# Designing a minibinder against the MADS-box protein AGL8

How do you cover a surface where greasy strands and helices lie right beside lysines, arginines and acidic side chains? A binder has to bury the nonpolar parts while leaving the charges either solvated or paired. That is the problem on the Agamous-like MADS-box protein AGL8 homolog from flowering plants (Mesangiospermae), approached here with a 90-residue minibinder. Every structure and binding outcome below is computed, not measured.

Target sequence: MGRGKIVIQRIDNTTSRQVTFSKRRNGLLKKAKELAILCDAQVGLIVFSSTGKLYEFANNSMRSTIDRYNKIKEENNNMNPMSEVKVT

Starting binder: PSDAELARRFAREHAPRYPGVIEVDLQRVGRRAVLAIAGPRRERGRRRPAALLLVVISRPPRSRRREIREIVRAARAVLRLSGRVRVRVQ

A model of the two together, with the target as the first chain:
């Protein structure tokens, strides 16, 4: 199934129905936990509400997840001096 | 520092200057991180929700594109974003 191409995809906007922030946040959390299991991935999730309340989750620990992200970013910077993440 | 303090510090360091931007960059080899950011900014006088998703994938999942799309869709719902999202795939 792997097509080694950049794919531009329109993601269906299904937000025409009213959904509360808490319900949407729980949906995101569920998908993060699923991704962690299915991909054997280390996941960290950080969500702020419109009032600034913090919700966080990590399937291992937030510290180790942040540390691994920073290490990977450092490796990418060594190959490419620019550390820019782009919308693509 | 607590996990909450680490999370706040990390989000502050990586908050985008512009509201509502989802950045997804999936590298095909090695251990990769996926970062989706939208900052908690006032836009036309309204504060918006923000989310930062850190994913470190042990094996790049060519067969897991659906799961990636679903989590991006869930993040967009939290952030109340519309528009196209590009997923870089190799």
């Amino acid at each position: 199934m792997g097509r080694g191409k950049i794919v531009i995809q329109r993601i269906d906007n299904t937000t025409s129905r009213q959904v509360t922030f808490s319900k949407r946040r729980n949906g995101l959390l569920k998908k993060a936990k699923e991704l962690a299991i299915l991909c054997d991935a280390q996941v960290g999730l950080i969500v702020f509400s419109s009032t600034g309340k913090l919700y966080e989750f990590a399937n291992n620990s937030m510290r180790s997840t942040i540390d691994r992200y920073n290490k990977i970013k450092e490796e990418n910077n060594n190959m490419n001096p620019m550390s820019e993440v782009k919308v693509t | 520092p607590s996990d909450a303090e680490l999370a706040r510090r990390f989000a502050r360091e990586h908050a985008p200057r512009y509201p509502g931007v989802i950045e997804v960059d999936l590298q095909r080899v090695g251990r990769r991180a996926v970062l989706a950011i939208a900052g908690p900014r006032r836009e036309r006088g309204r504060r918006r929700p923000a989310a930062l998703l850190l994913v470190v994938i042990s094996r790049p999942p060519r067969s897991r594109r659906r799961e990636i799309r679903e989590i991006v869709r869930a993040a967009r719902a939290v952030l109340r974003l519309s528009g196209r999202v590009r997923v870089r795939v190799q």

Each design is built on the best one so far, the incumbent, and compared with it. Changes are always in the binder.

## Design 1: Ala36→Ser

Ala36, in the binder's second strand, has no steady contact with the target. The predicted effect of Ala36→Ser on binding is positive, and this design becomes the incumbent.

Serine only grazes target Tyr69. Elsewhere, binder Gln27 gains a hydrogen bond to target Lys73, and binder Ile71 trades target Leu28 and Ala32 for Leu35. The benefit may come from a shift in how the binder sits.

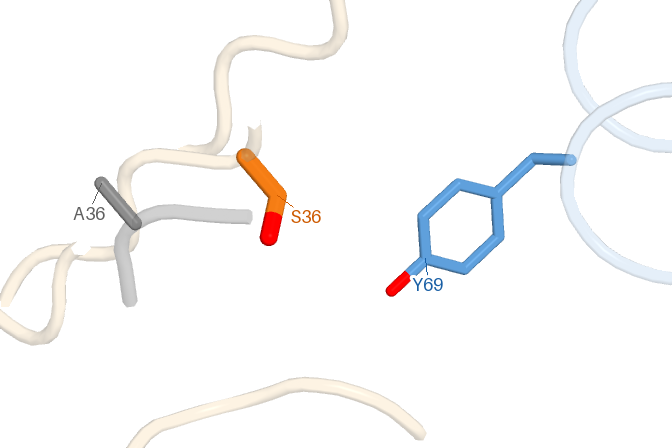
Ala36→Ser near target Tyr69, with the old binder laid onto the new pose, the old side chain gray, the new one orange and the target blue. Throughout, dashed lines are the polar contacts of just the one model drawn; some don't hold up in repeat predictions, and the text doesn't count them.

## Design 2: His14→Ser and Ala74→Ile

His14, in the first helix, rests on target Tyr69, and Ala74, in the second, on target Leu28. Under these changes, predicted binding is far worse, so the incumbent stays.

Ser14 has no steady partner, while Ile74 touches target Leu28 and Lys31. Binder Val78 also loses target Phe21. Losing the histidine ring, wedging a bulky residue between helices, or both could be responsible.

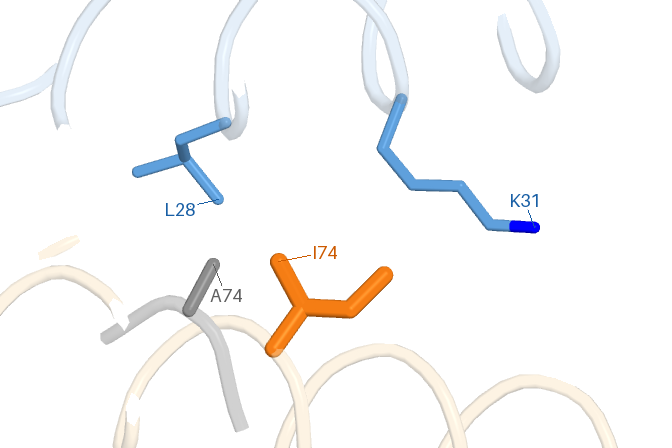
Ala74→Ile with target Leu28 and Lys31.

## Design 3: Arg59→Gln

Arg59 sits in a loop and brushes target Cys39. The prediction places Arg59→Gln below the incumbent, and the change is dropped.

Glutamine makes the same glancing contact, so the contacts do not explain the loss. One possibility is that a positive charge is useful near target Asp40.

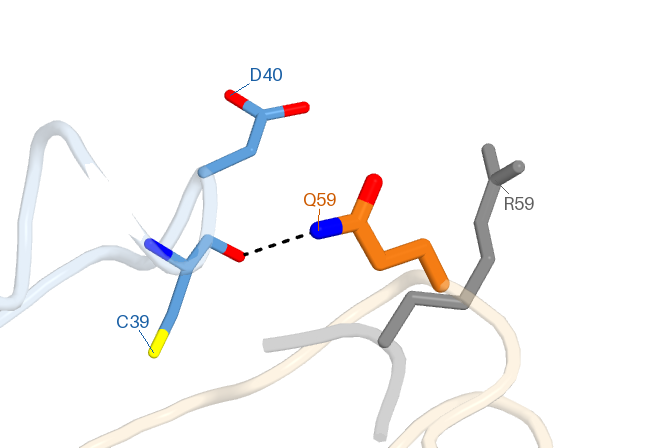
Arg59→Gln with target Cys39 and Asp40.

## Design 4: Leu54→Phe and Ser58→Glu

Leu54, in the third strand, lies against target Leu45, and Ser58, in the following loop, against target Ala41. When both changes are modeled, the complex is stabilized, and both carry forward.

Phe54 makes a backbone hydrogen bond with target Gly44 and nestles among Gly44, Ile46, Met62, Thr65, Ile66 and Tyr69. Glu58 forms a salt bridge with target Arg68, and binder Ser36 now hydrogen-bonds to target Tyr69. The ring plausibly fills a pocket between the target's strand and helix, though its share cannot be separated from that of the charge pair.

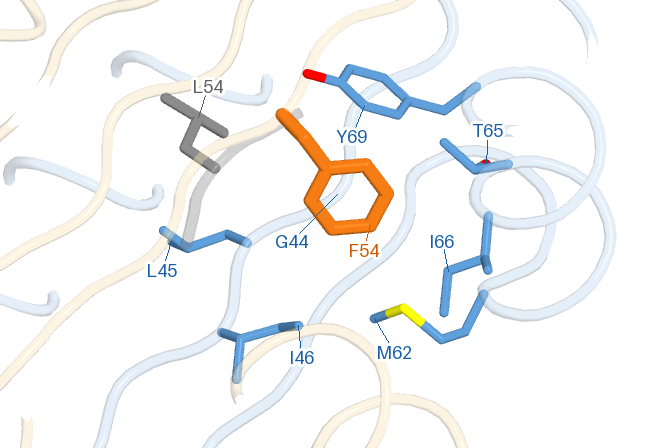
Leu54→Phe with target Gly44, Leu45, Ile46, Met62, Thr65, Ile66 and Tyr69.

## Design 5: Val55→Ala

Val55, also in the third strand, touches target Leu35 and Val43. The computed effect of Val55→Ala on binding is positive, making this the incumbent.

Alanine keeps only Val43, but its neighbors gain: binder Leu53 reaches target Ala32, Val56 reaches target Ile72, and Glu58 makes a backbone hydrogen bond with target Asp40. Removing a branch next to the backbone may let the strand settle closer.

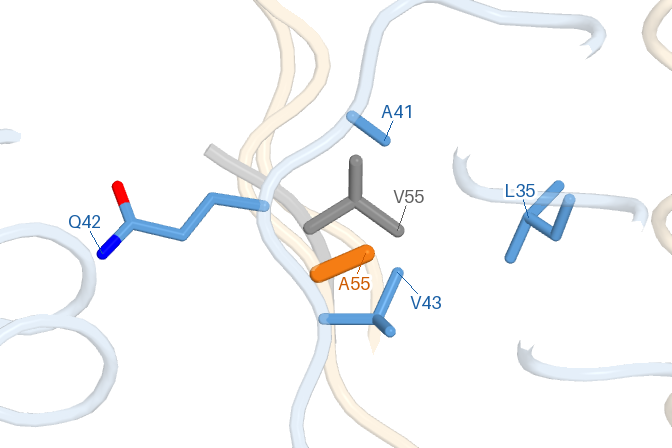
Val55→Ala with target Leu35 and Val43.

## Design 6: Phe10→Leu

Phe10, in the first helix, leans on target Ile66 and Tyr69. Under Phe10→Leu, predicted binding is essentially unaffected, and phenylalanine stays.

Leucine reaches the same residues, suggesting that this contact does not require an aromatic ring.

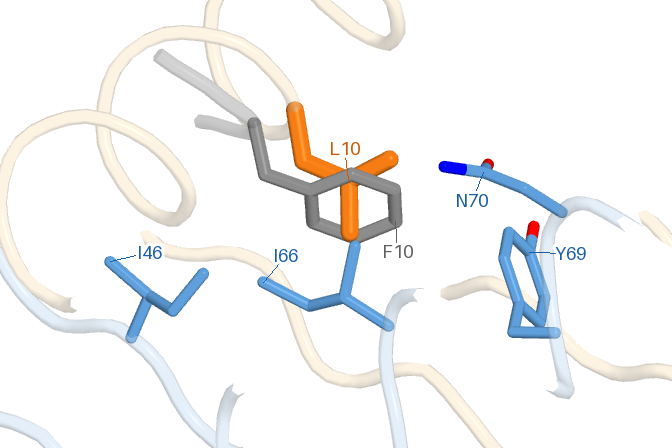
Phe10→Leu with target Ile66 and Tyr69.

## Design 7: Leu6→Ala and Phe54→Leu

Leu6, in the first helix, contacts target Arg63, while Phe54 occupies the pocket between target Gly44 and Tyr69. Modeling places the pair below the incumbent, so neither is kept.

Ala6 only skims target Ile66. Leu54 retains the backbone hydrogen bond but loses target Ile46 and Met62. An underfilled pocket is a reasonable explanation, although shortening residue 6 may also cost something.

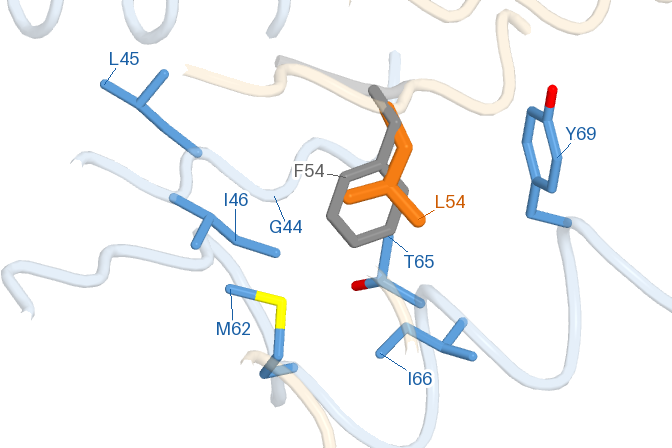
Phe54→Leu with target Gly44, Ile46, Met62, Thr65, Ile66 and Tyr69.

## Design 8: Arg59→Lys and Arg64→Leu

Arg59 lightly touches target Cys39 and Asp40, and Arg64, in the second helix, has no steady partner in the incumbent. With these changes, the modeled complex is stabilized, and the design takes over as incumbent.

Lys59 grazes target Cys39, and Leu64 grazes target Leu35 and Cys39. Farther away, binder His14 leaves target Tyr69 and hydrogen-bonds to Asn70. Leucine may suit its nonpolar surroundings better while lysine preserves the loop's charge, but such light contacts leave the cause uncertain.

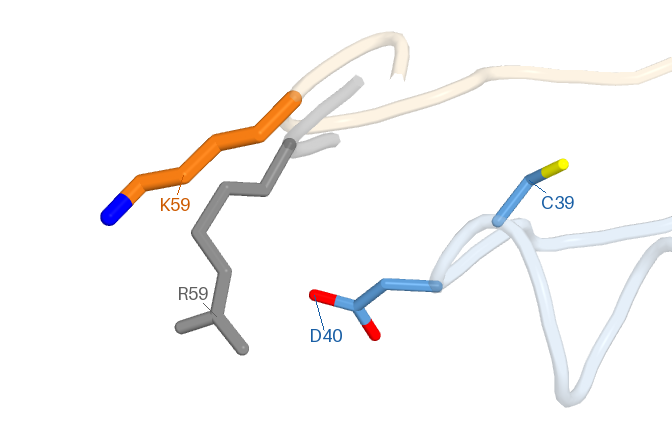
Arg59→Lys with target Cys39 and Asp40.

## Design 9: Val29→Ser

Val29, in the first strand, sits against target Ile72 and Asn76. The predicted effect of Val29→Ser is neutral, and the incumbent stays.

Serine gives up that packing and hydrogen-bonds to Asn76, apparently an even trade.

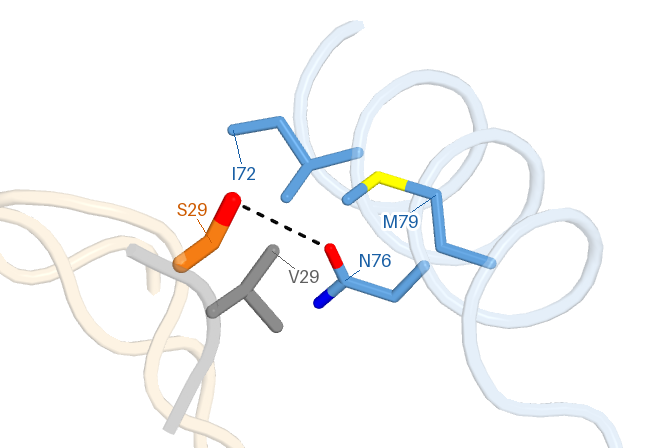
Val29→Ser with target Ile72, Asn76 and Met79.

## Design 10: Leu52→Phe

Leu52, in the third strand, both touches target Ile46 and hydrogen-bonds to its backbone. Under Leu52→Phe, computed binding is about the same, so leucine remains.

Phenylalanine keeps those interactions and adds target Phe48, but binder Ala7 and Phe54 lose target Met62. The local gain may be offset by displaced neighbors.

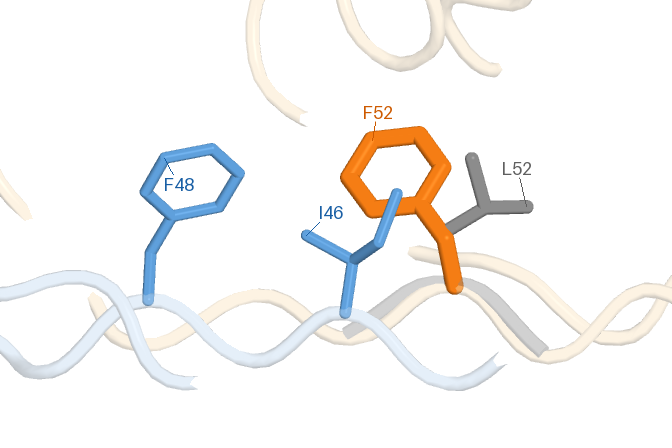
Leu52→Phe with target Ile46 and Phe48.

## Design 11: Phe10→Gln

Phe10 still lies on target Ile66 and Tyr69. The prediction puts Phe10→Gln level with the incumbent, and it is not adopted.

Glutamine contacts target Ile46 and Ile66 and hydrogen-bonds to Asn70. This spot seems to border both nonpolar and polar surface, allowing either chemistry.

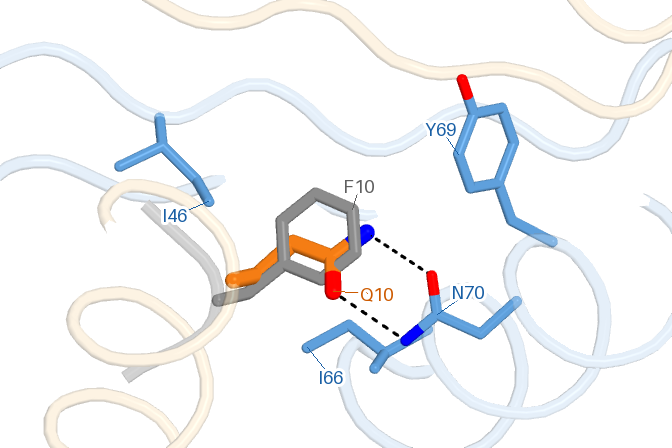
Phe10→Gln with target Ile46, Ile66, Tyr69 and Asn70.

## Design 12: Arg32→Ser and Lys59→Arg

Arg32, in the second strand, touches target Ile72 and lies near the like charge of target Arg68. Lys59 brushes target Cys39. When the pair is modeled, the complex is essentially unaffected, and the incumbent holds.

Neither new residue has a steady contact. At position 32, relieved repulsion may cancel lost packing. The tolerated return to Arg59 hints that Leu64 matters more in design 8, though this is not a clean test.

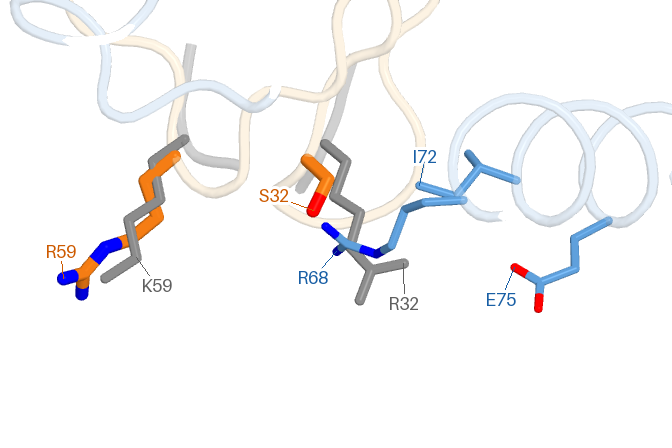
Arg32→Ser and Lys59→Arg with target Arg68, Ile72 and Glu75.

## Design 13: Val56→Ala

Val56, in the third strand, pairs its backbone with target Gln42 and contacts target Arg68, Tyr69 and Ile72. The expected effect of Val56→Ala on binding is neutral, so valine stays.

Alanine keeps all but Ile72, and binder Lys59 gains a backbone hydrogen bond with target Cys39. Valine's extra reach appears dispensable.

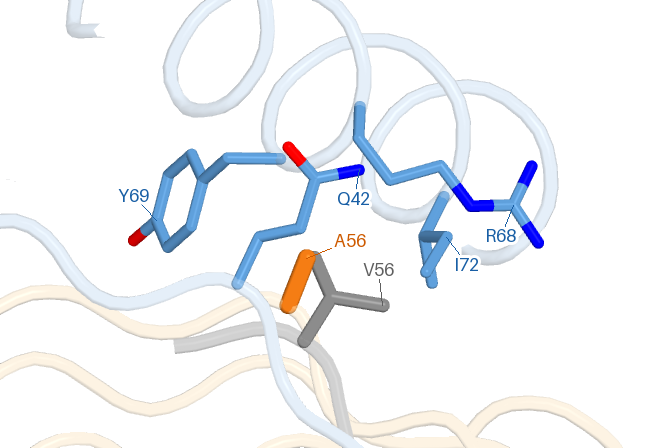
Val56→Ala with target Gln42, Arg68, Tyr69 and Ile72.

## Design 14: Pro49→Val and Val56→Phe

Pro49, in the loop before the third strand, rests on target Phe21 and Ser50. Val56 faces target Arg68, Tyr69 and Ile72. Under these changes, predicted binding is worse, and both are dropped.

Val49 loses the proline's partners and merely skims target Phe48. Phe56 keeps valine's contacts and adds packing against target Gln42 and Thr65, but the binder's first helix loses contacts with target Met62, Ile46 and Asn70. A looser loop or a ring that shifts the binder could each account for this.

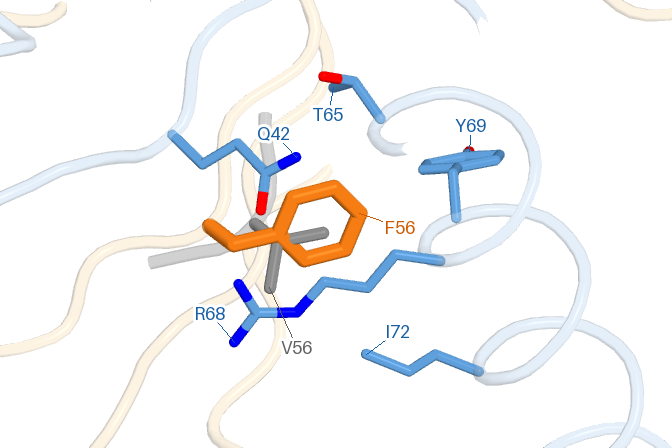
Val56→Phe with target Gln42, Thr65, Arg68, Tyr69 and Ile72.

## Design 15: Pro1→Gln

Pro1, at the binder's N-terminus, just reaches target Arg63. Modeling ranks Pro1→Gln level with the incumbent, which stays.

Glutamine's contact is equally faint, so this position probably contributes little.

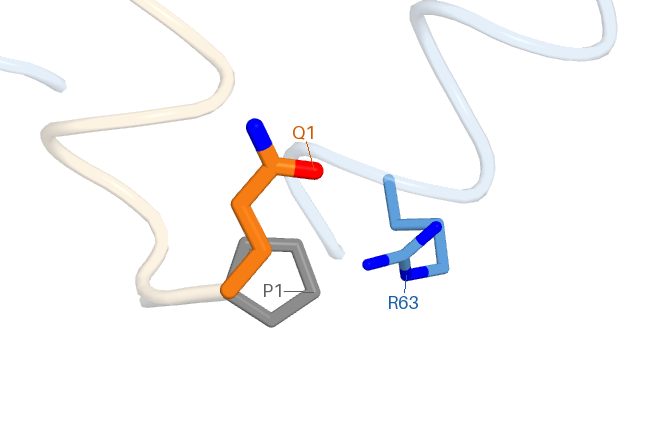
Pro1→Gln with target Arg63.

## Design 16: Ala55→Met and Arg73→Met

Ala55 touches target Val43, while Arg73, in the second helix, has no steady target contact. When both changes are modeled, the complex is about as stable as before, and neither is kept.

Met55 reaches target Leu35, Ala36 and Val43, while binder Leu53 and Ile57 lose target Ala32 and Ala41, respectively. Met73 finds no partner. Since a long side chain is tolerated at 55, valine's drawback there may be its β-branching more than its size.

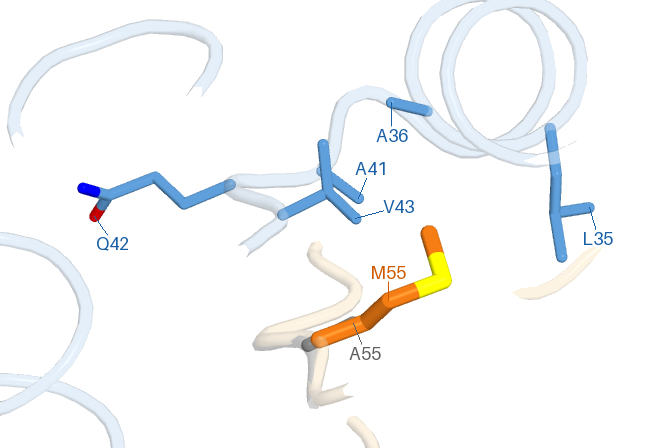
Ala55→Met with target Leu35, Ala36 and Val43.

## The resulting binder

Design 8 is the best overall, with predicted binding far better than the start's. It carries Ala36→Ser, Leu54→Phe, Val55→Ala, Ser58→Glu, Arg59→Lys and Arg64→Leu, and its interface is predicted with confidence.

Final sequence: PSDAELARRFAREHAPRYPGVIEVDLQRVGRRAVLSIAGPRRERGRRRPAALLFAVIEKPPRSLRREIREIVRAARAVLRLSGRVRVRVQ

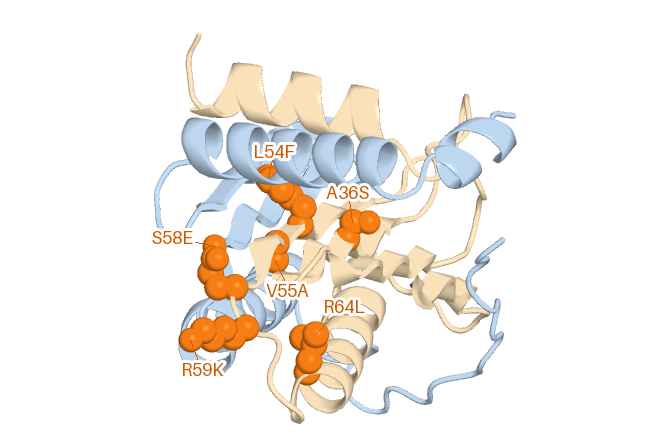
The whole final complex, with the target pale blue, the binder pale orange and side chains that differ from the start as orange spheres.

## What this target wants

The predictions favor a binder strand that pairs with the target's, with binder positions 50, 52, 54, 56 and 58 making backbone hydrogen bonds to target Phe48, Ile46, Gly44, Gln42 and Asp40. Along it, they favor phenylalanine at 54 together with glutamate at 58, facing the nonpolar pocket and target Arg68. They prefer alanine to valine at 55 and accept either at 56. Nearby, the favored combination has serine at 36, a positive charge at 59 and leucine at 64.

The binder's helices flank this strand, with Ala7 and Ala11 on target Ile46, and Ile71, Ala74 and Val78 along the target helix from Phe21 to Leu35. Binder positions 1, 10, 29 and 52 tolerate the alternatives tried.

The predictions argue against glutamine at 59 and against the pairs Ala6 with Leu54, Val49 with Phe56 and, most strongly, Ser14 with Ile74. Each pair gives up existing packing, and the last two also add bulk where a small side chain already fits.